# Pairing a minibinder with a strand of SecB

A tyrosine on a β-strand of the target offers a binder two kinds of grip: a backbone to hydrogen-bond with and an aromatic ring to pack against. The target is the preprotein translocase subunit SecB from Pedobacter, and the binder is a 93-residue minibinder. Every structure and outcome here is a computer prediction, with no laboratory measurement behind it.

Target sequence: MTQVQPKPVIPEKIFIQSINITNAQVNAVAGQTPESWDKIEYRVATKTQFAKDSNDCKIIISTEFRKKGEAEESVISANFTIEFDFIVTNLDDFRTVQNPDQSEENPIIIIQKDLGLALMSIVYSTARGIIMTRTAGTVLDGIILPVIDPESILE

Starting design: SKLSFEERAEKAAKKAVKKAKKAAKKRGKKASDATLDSMVKETKDAILEAKENYDNGSDYVTIGVHEFWGIFNGDDGEAEPFLYVQLQFALNN

Predicted complex (target, then binder):
Amino acid sequence: MTQVQPKPVIPEKIFIQSINITNAQVNAVAGQTPESWDKIEYRVATKTQFAKDSNDCKIIISTEFRKKGEAEESVISANFTIEFDFIVTNLDDFRTVQNPDQSEENPIIIIQKDLGLALMSIVYSTARGIIMTRTAGTVLDGIILPVIDPESILE
Amino acid sequence: SKLSFEERAEKAAKKAVKKAKKAAKKRGKKASDATLDSMVKETKDAILEAKENYDNGSDYVTIGVHEFWGIFNGDDGEAEPFLYVQLQFALNN
């Protein structure tokens, strides 16, 4: 694999065009409080998309919270989906096109790790704040997405 | 015999989740079978959705999905994620 010389991430070239909450649901049973449950399971999922012919990219983050041990139909749960639209004006500095099957019809687009991590950090941190605000005063009051080291996820 | 795309997606999802399970065990964490099954399903579904969008000529190319699970541990005072999946896509298969 030919390795492209890494380019630094330049924050001034990353623009958040929009943040859209496309799903926000909090489910609770009347009379339930955080003190009536011990632990909450959570799931965080992201999908990263890049426009084929522009500097536009999109990250969609989905989160789910439910009482531990309730796989479906949890009486206490929340779901959020948040779409982030970015423009990275120097996206070409980070993009590599690979064609492992020797076919120009099906190239693989690779984005340098540092850009991906920077965008993910913005998305995850912003989602943490949105979710904290949306669950405040609900039975899920006090839910804060944990601080994570994105590089530890790649092991 | 030749695997369908759905069968390849399931195999890839299982492989990714198995890798995540091993990494969690190295950190002293144990995921339930129900959580692992959910991760396989969600990972497989993400691959199938990316394929459908590609086949439908979306203006966007999905280049990766990222998923993790964790538990807020009220007695220990910290939430700790323990199960991570990351996929890079090859959408020509």
């Amino acid at each position: 694999m030919t390795q492209v010389q890494p380019k630094p991430v330049i924050p001034e070239k990353i623009f958040i065009q929009s943040i859209n909450i496309t799903n926000a649901q909090v489910n609770a049973v009347a009379g339930q409080t955080p003190e009536s449950w011990d632990k909450i399971e959570y799931r965080v999922a992201t999908k990263t998309q890049f426009a084929k012919d522009s500097n536009d990219c999109k990250i969609i983050i989905s989160t789910e919270f439910r009482k531990k041990g309730e796989a479906e139909e949890s009486v206490i749960s929340a779901n959020f989906t948040i779409e982030f639209d970015f423009i990275v004006t120097n996206l070409d500095d980070f993009r590599t096109v690979q064609n492992p099957d020797q076919s120009e019809e099906n190239p693989i687009i690779i984005i340098q790790k540092d850009l991906g991590l920077a965008l993910m950090s913005i998305v995850y941190s912003t989602a943490r704040g949105i979710i904290m605000t949306r669950t405040a005063g609900t039975v899920l009051d006090g839910i804060i997405l944990p601080v994570i080291d994105p590089e530890s996820i790649l092991e | 015999s030749k695997l369908s795309f759905e069968e390849r997606a399931e195999k890839a999802a299982k492989k990714a989740v198995k890798k995540a399970k091993k990494a969690a065990k190295k950190r002293g964490k144990k995921a339930s079978d129900a959580t692992l099954d959910s991760m396989v399903k969600e990972t497989k579904d993400a691959i199938l959705e990316a394929k459908e969008n590609y086949d439908n000529g979306s203006d966007y190319v999905t280049i990766g999905v990222h998923e993790f699970w964790g538990i807020f541990n009220g007695d220990d005072g910290e939430a700790e994620p323990f199960l991570y999946v990351q996929l890079q896509f090859a959408l020509n298969n």

That tyrosine is SecB Tyr42. The binder's first strand runs antiparallel to the SecB strand from Ile40 to Phe50, joined by backbone hydrogen bonds. Binder Ile63, Phe68 and Phe72 rest on hydrophobic target side chains. Each trial mutates the working design, meaning the best binder so far, and is compared with it.

## Trial 1: p.Val61Ile + p.His66Phe

Against SecB, this form is predicted to perform about on a par with the working design. Both mutations lie in the pairing strand. Ile61 keeps valine's backbone bond to target Phe50 and its packing on Lys52. Phe66 keeps histidine's contacts with target Thr46 and Ile153 and also reaches Met120, a suitably nonpolar neighbour. Small gains and losses occur elsewhere, and neither mutation is kept.

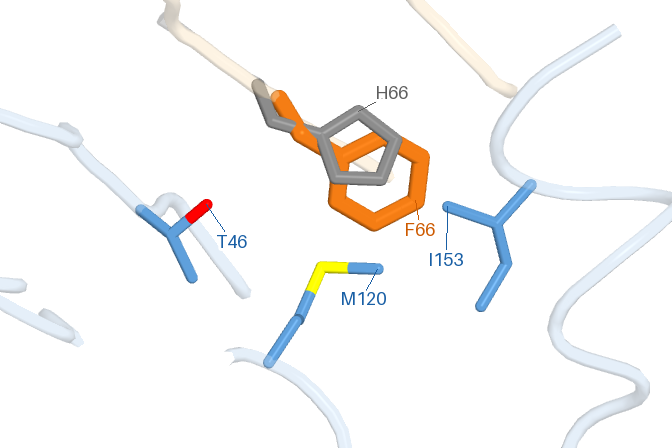
Position 66 in p.His66Phe, with the old side chain gray, the new one orange and target Thr46, Met120 and Ile153 blue. Throughout, dashed lines are the polar contacts of just the one model drawn; the text counts only contacts that most of the models share.

## Trial 2: p.Asp59Tyr + p.Tyr60Phe

With these mutations in place, the binder is predicted to bind better. Loop residue Asp59 has only a backbone bond to target Lys52. Tyr59 gives that up, packs on target Ala51 and Asp56, and hydrogen-bonds to Ser54 and Asp56. Replacing a carboxylate may also ease repulsion near that aspartate.

At the start of the strand, Phe60 retains tyrosine's packing on target Gln49, Phe50, Ala51 and Lys58, and adds Asp56 and Cys57. Losing the hydroxyl may let the ring settle closer. Either mutation could be responsible, and both enter the working design.

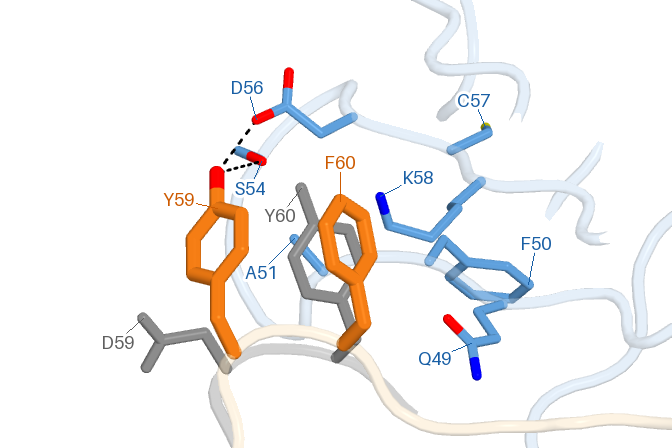
The p.Tyr60Phe and p.Asp59Tyr sites beside target Gln49, Phe50, Ala51, Ser54, Asp56, Cys57 and Lys58.

## Trial 3: p.Phe60Gln + p.Phe72Thr + p.Pro81Val + p.Tyr84Phe

Predicted binding by this variant trails far behind that of the working design. No reliable complex emerges, so only the old contacts can guide us. Phe72 packs among target Ile40, Tyr42, Phe65, Ile143, Ile144 and Pro146, a hydrophobic patch that threonine is probably too small to cover. Gln60 removes the ring at the strand's other end. On the second strand, Pro81 touches target Tyr42 and Ile148, and Tyr84 touches Ser152. Losing both end rings is a likely cause, and the variant is dropped.

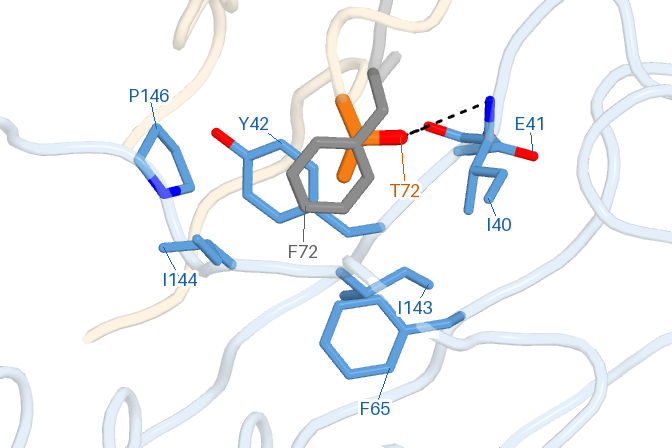
The p.Phe72Thr site among target Ile40, Glu41, Tyr42, Phe65, Ile143, Ile144 and Pro146.

## Trial 4: p.Tyr54Thr + p.Gly64Arg + p.Asn73Leu

For this variant, predicted affinity falls steeply relative to the working design. Helical Tyr54 and strand residue Asn73 only graze SecB, whereas Gly64 bonds to the backbone of target Thr48. Arginine may crowd a spot that suits glycine, but without a dependable structure this remains a guess. Nothing is carried forward.

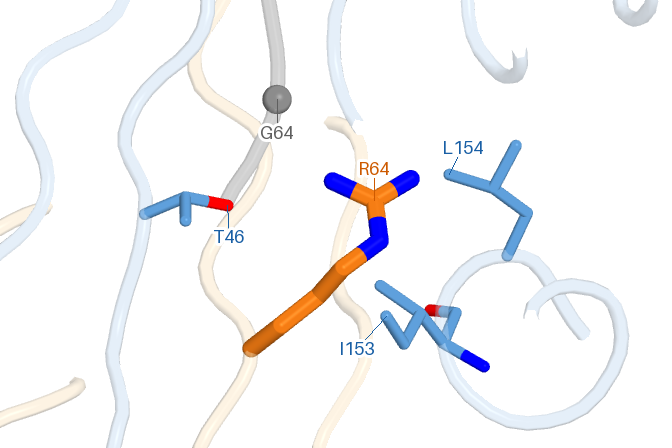
The p.Gly64Arg variant laid onto the earlier design's pose, near target Thr46, Ile153 and Leu154.

## Trial 5: p.Phe68Trp + p.Asn73Arg + p.Asp75Glu + p.Glu80Arg

One would expect this variant to bind much more weakly than the working design. In mid-strand, Phe68 packs on target Tyr42, Val44, Tyr124, Ile148 and Ile153. Trp68 keeps the backbone bond to Val44 and reaches Thr46, but loses both tyrosines. Binder Phe72 also loses target Tyr42 and Phe65, suggesting that the bulkier ring disturbs neighbouring packing.

Arg73 gains target Trp37, loop residue Glu75 makes no lasting contact, and Arg80 remains peripheral. Tryptophan is the natural suspect, though it is not tested alone. The working design stands.

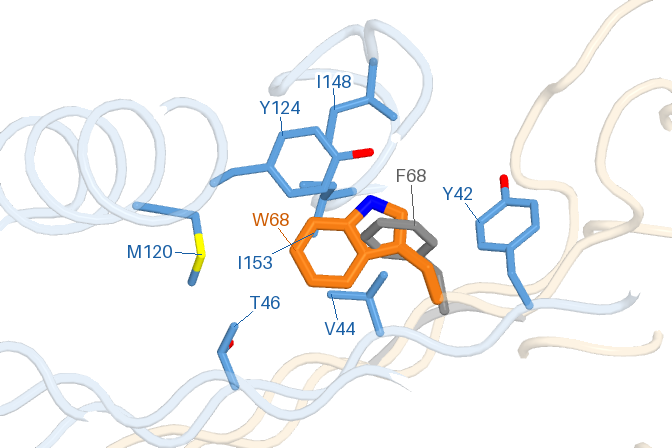
The p.Phe68Trp site with target Tyr42, Val44, Thr46, Met120, Tyr124, Ile148 and Ile153.

## Trial 6: p.Phe60Ile + p.Glu67Ala + p.Phe68Ile

This form is predicted to perform far worse than the working design, and it cannot be placed on SecB with confidence. Ala67 cannot make glutamate's salt bridge to target Arg43. The isoleucines remain hydrophobic, but their short, branched shapes may not reach the surfaces that the rings cover. All three mutations are discarded.

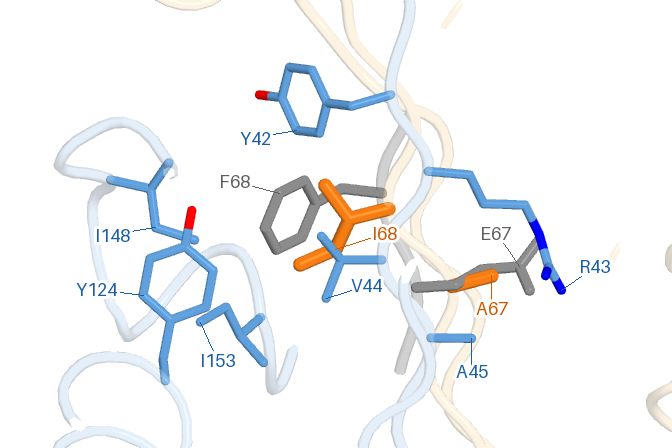
The p.Phe68Ile and p.Glu67Ala sites with target Tyr42, Arg43, Val44, Ala45, Tyr124, Ile148 and Ile153.

## Trial 7: p.Phe68Met + p.Ile71Glu + p.Ala79Gly

With these mutations, the model points to better binding. Met68 keeps the backbone bond to target Val44 and packs on Val44, Tyr124 and Ile148, while losing Tyr42 and Ile153. Its flexible, unbranched chain may adapt where tryptophan and isoleucine cannot.

Along the same strand, Ile71 packs on target Lys39, whereas Glu71 forms a salt bridge with Lys68, matching the local positive charge. On the second strand, Gly79 keeps a backbone bond to target Tyr42 but loses Pro146. Since packing shrinks, the salt bridge may matter, although no mutation is isolated. All three join the working design.

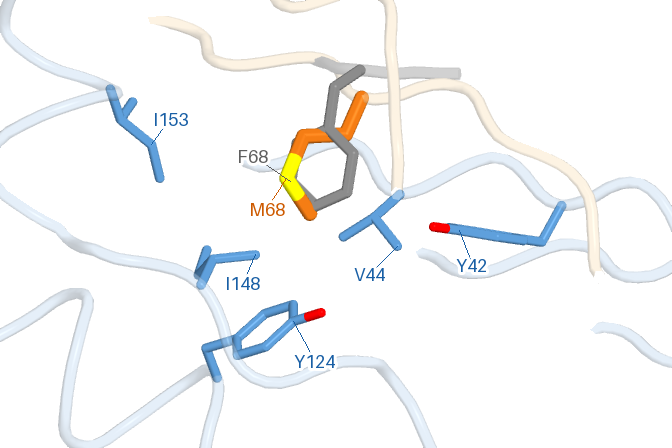
The p.Phe68Met site with target Tyr42, Val44, Tyr124, Ile148 and Ile153.

## Trial 8: p.Phe60Gln + p.Glu80Ala + p.Tyr84Phe

Modelled binding lags far behind that of the working design, with no trustworthy pose. Glu80 only brushes target Tyr42, and Phe84 preserves the ring that Tyr84 sets against target Ile153. Phe72 is intact this time, so suspicion falls on trading the broad packing of Phe60 for polar glutamine, though p.Tyr84Phe also appears in both trials. The variant is set aside.

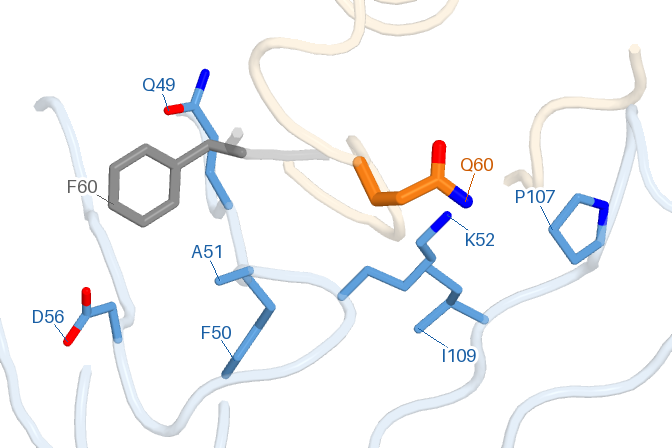
The p.Phe60Gln variant superposed on the earlier design's pose, with target Gln49, Phe50, Ala51, Lys52, Asp56, Pro107 and Ile109.

## Trial 9: p.Tyr54Pro + p.Phe60Tyr

Computed affinity drops sharply relative to the working design, and no credible complex forms. Tyr60 is already accommodated in the starting design, which makes Pro54 the likelier cause. Tyr54 scarcely meets target Pro107, but it belongs to the binder's second helix, which proline could distort because it lacks a backbone NH. Neither mutation is retained.

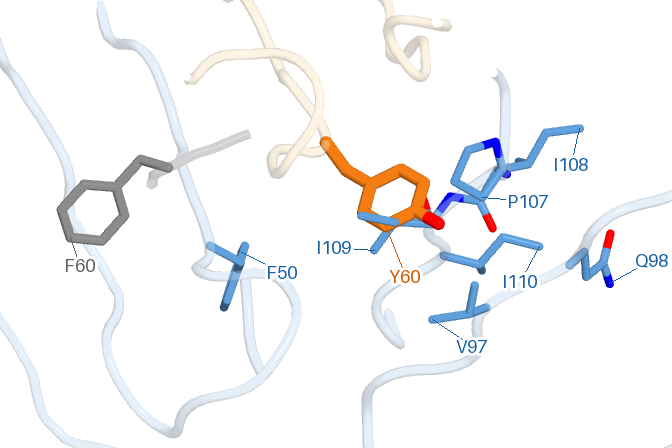
The p.Phe60Tyr variant placed on the earlier design's pose, with target Phe50, Val97, Gln98, Pro107, Ile108, Ile109 and Ile110.

## Trial 10: p.Phe60Val + p.His66Gly + p.Gly70Lys + p.Phe72Ala

One would expect far weaker binding from this variant, which has no well-defined pose. Both end rings shrink to small side chains. Gly66 removes histidine's packing on target Met120 and may loosen the strand, while Lys70 adds bulk where glycine pairs with target Tyr42. Any of these could hurt, and the working design is unchanged.

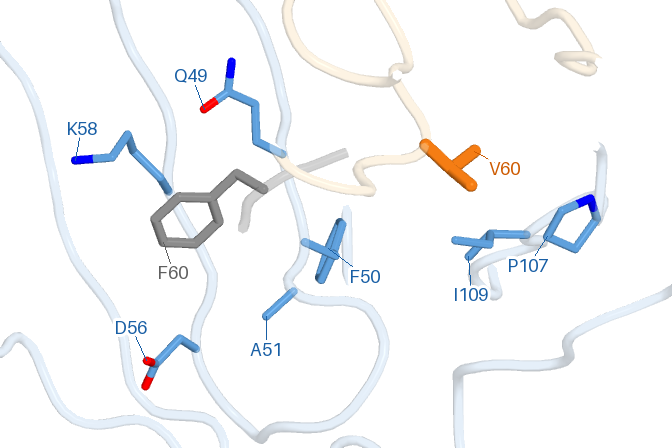
The p.Phe60Val variant overlaid on the earlier design's pose, with target Gln49, Phe50, Ala51, Asp56, Lys58, Pro107 and Ile109.

## Trial 11: p.Glu42His + p.Ile63Ala + p.Glu67Arg + p.Gln86His

Against SecB, this form is predicted to perform worse than the working design. In the second helix, His42 loses glutamate's salt bridge to target Arg43. Ala63 still pairs with the backbone of target Thr48 and touches Phe50, but no longer packs on Thr48 or Ile111. Arg67 keeps target Ala45 while bringing positive charge near Arg43, and position 86 stays marginal. Thinner packing and poorer charge matching could both contribute. The variant is not adopted.

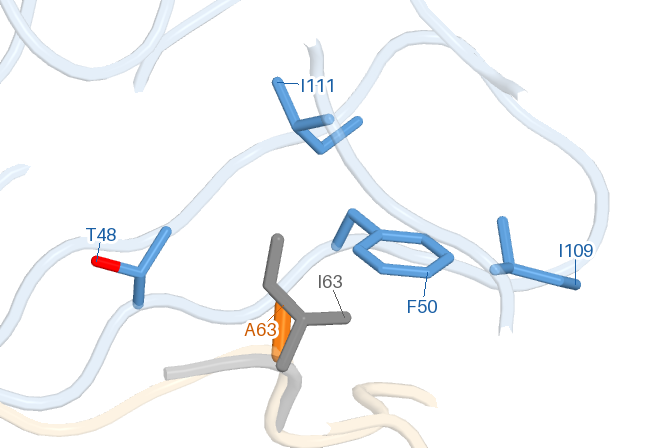
The p.Ile63Ala site with target Thr48, Phe50, Ile109 and Ile111.

## Trial 12: p.Tyr59Asp + p.Gly70Ala + p.Glu71Ile

With these mutations in place, the binder is predicted to bind far worse, and its position becomes uncertain. Two restore starting residues, removing the contacts of Tyr59 around target Asp56 and the salt bridge from Glu71 to target Lys68. The starting design docks with Asp59 and Ile71, so the methyl group of Ala70 may be an added problem opposite target Tyr42. None is kept.

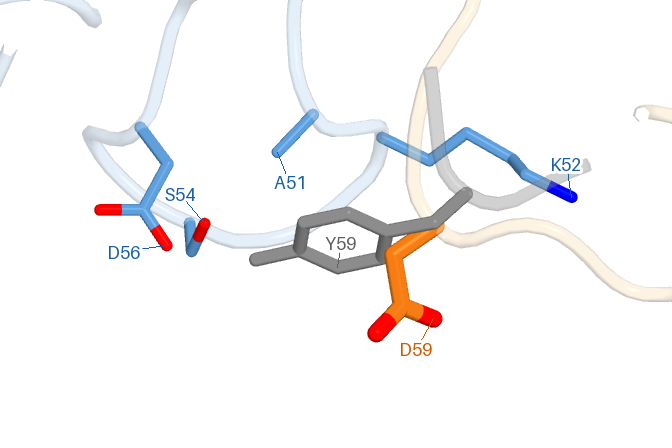
The p.Tyr59Asp site with target Ala51, Lys52, Ser54 and Asp56.

## Trial 13: p.Ser38Glu + p.Glu42Asp + p.Asn53Gln + p.His66Phe

Predicted binding by this variant surpasses that of the working design. In the second helix, Glu38 trades serine's hydrogen bond to target Arg43 for a salt bridge with Arg66, although it lies near the like-charged Glu64. The shorter Asp42 keeps the bridge to target Arg43 and is no longer close to Glu64. Gln53 remains at the fringe.

Phe66 packs on target Ile153, where His66 touches Met120. The same mutation brings no clear gain alongside p.Val61Ile in trial 1, so the helix's new charges are a plausible but unproven explanation. All four pass into the working design.

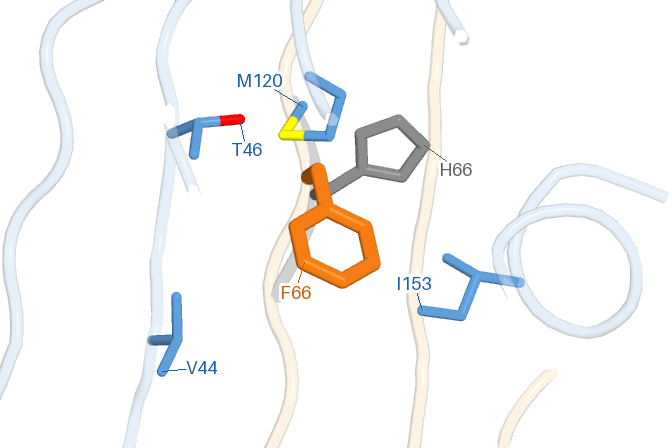
The p.His66Phe site with target Val44, Thr46, Met120 and Ile153.

## Trial 14: p.Tyr59Phe + p.Glu71Gln + p.Asn73Leu

For this variant, predicted affinity falls below that of the working design. Phe59 loses tyrosine's packing and its hydrogen bonds to target Ser54 and Asp56, leaving a backbone bond to Lys52. Gln71 still touches target Lys68 but lacks glutamate's salt bridges to Lys39 and Lys68. Leu73 makes no stable contact. The hydroxyl and the charge both appear useful, though they are removed together. The working design stays.

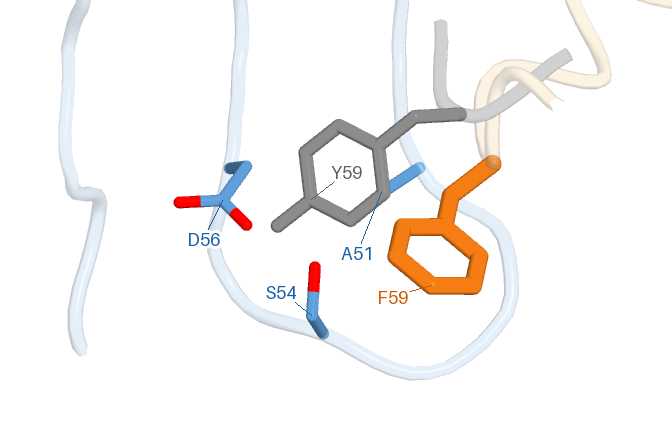
The p.Tyr59Phe site with target Ala51, Ser54 and Asp56.

## Trial 15: p.Phe60Pro + p.Gly64Pro

One would expect this variant to bind far more weakly, and no convincing complex results. Pro60 removes the ring's packing, and Pro64 replaces a glycine bonded to the backbone of target Thr48. With a constrained backbone and no NH to donate, proline probably disrupts the strand pairing. Both mutations are dropped.

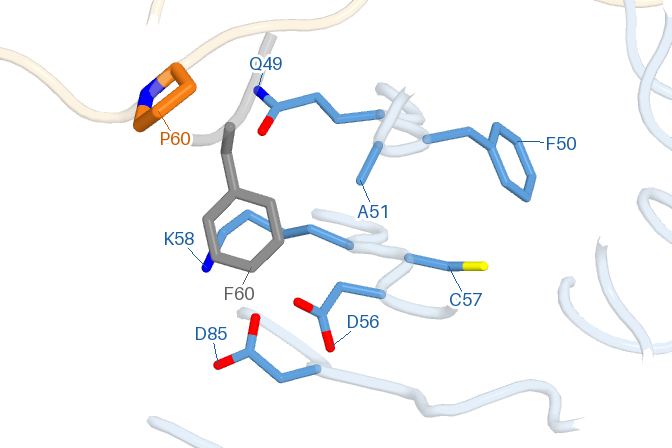
The p.Phe60Pro site with target Gln49, Phe50, Ala51, Asp56, Cys57, Lys58 and Asp85.

## The final design

The best design overall comes from trial 13 and combines the mutations of trials 2, 7 and 13. Its interface is confidently modelled, and it is predicted to bind far better than the starting design.

Final sequence: SKLSFEERAEKAAKKAVKKAKKAAKKRGKKASDATLDEMVKDTKDAILEAKEQYDNGSYFVTIGVFEMWGEFNGDDGEGEPFLYVQLQFALNN

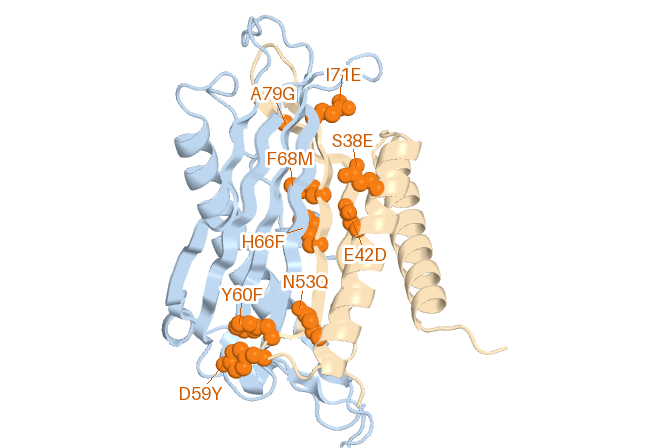
The whole final complex, with the target pale blue, the binder pale orange and side chains that differ from the start as orange spheres.

## What SecB wants from a binder

The predictions favor an unbroken strand paired with SecB from Ile40 to Phe50, with phenylalanine at binder positions 60 and 72. Between them, they favor Ile63 against target Phe50 and Ile111, and a flexible hydrophobe such as Met68 against target Val44, Tyr124 and Ile148. Position 66 accepts histidine or phenylalanine.

Around this core, the favored designs place Tyr59 by target Ser54 and Asp56, and acids by the target's basic residues: position 38 by Arg66, positions 42 and 67 by Arg43, and position 71 by Lys39 and Lys68.

The predictions argue against shrinking the end rings, putting tryptophan or isoleucine at 68, replacing Gly64 or Gly70, and introducing proline into the pairing strand or second helix. Because every trial combines mutations, each preference is an inference from groups of changes.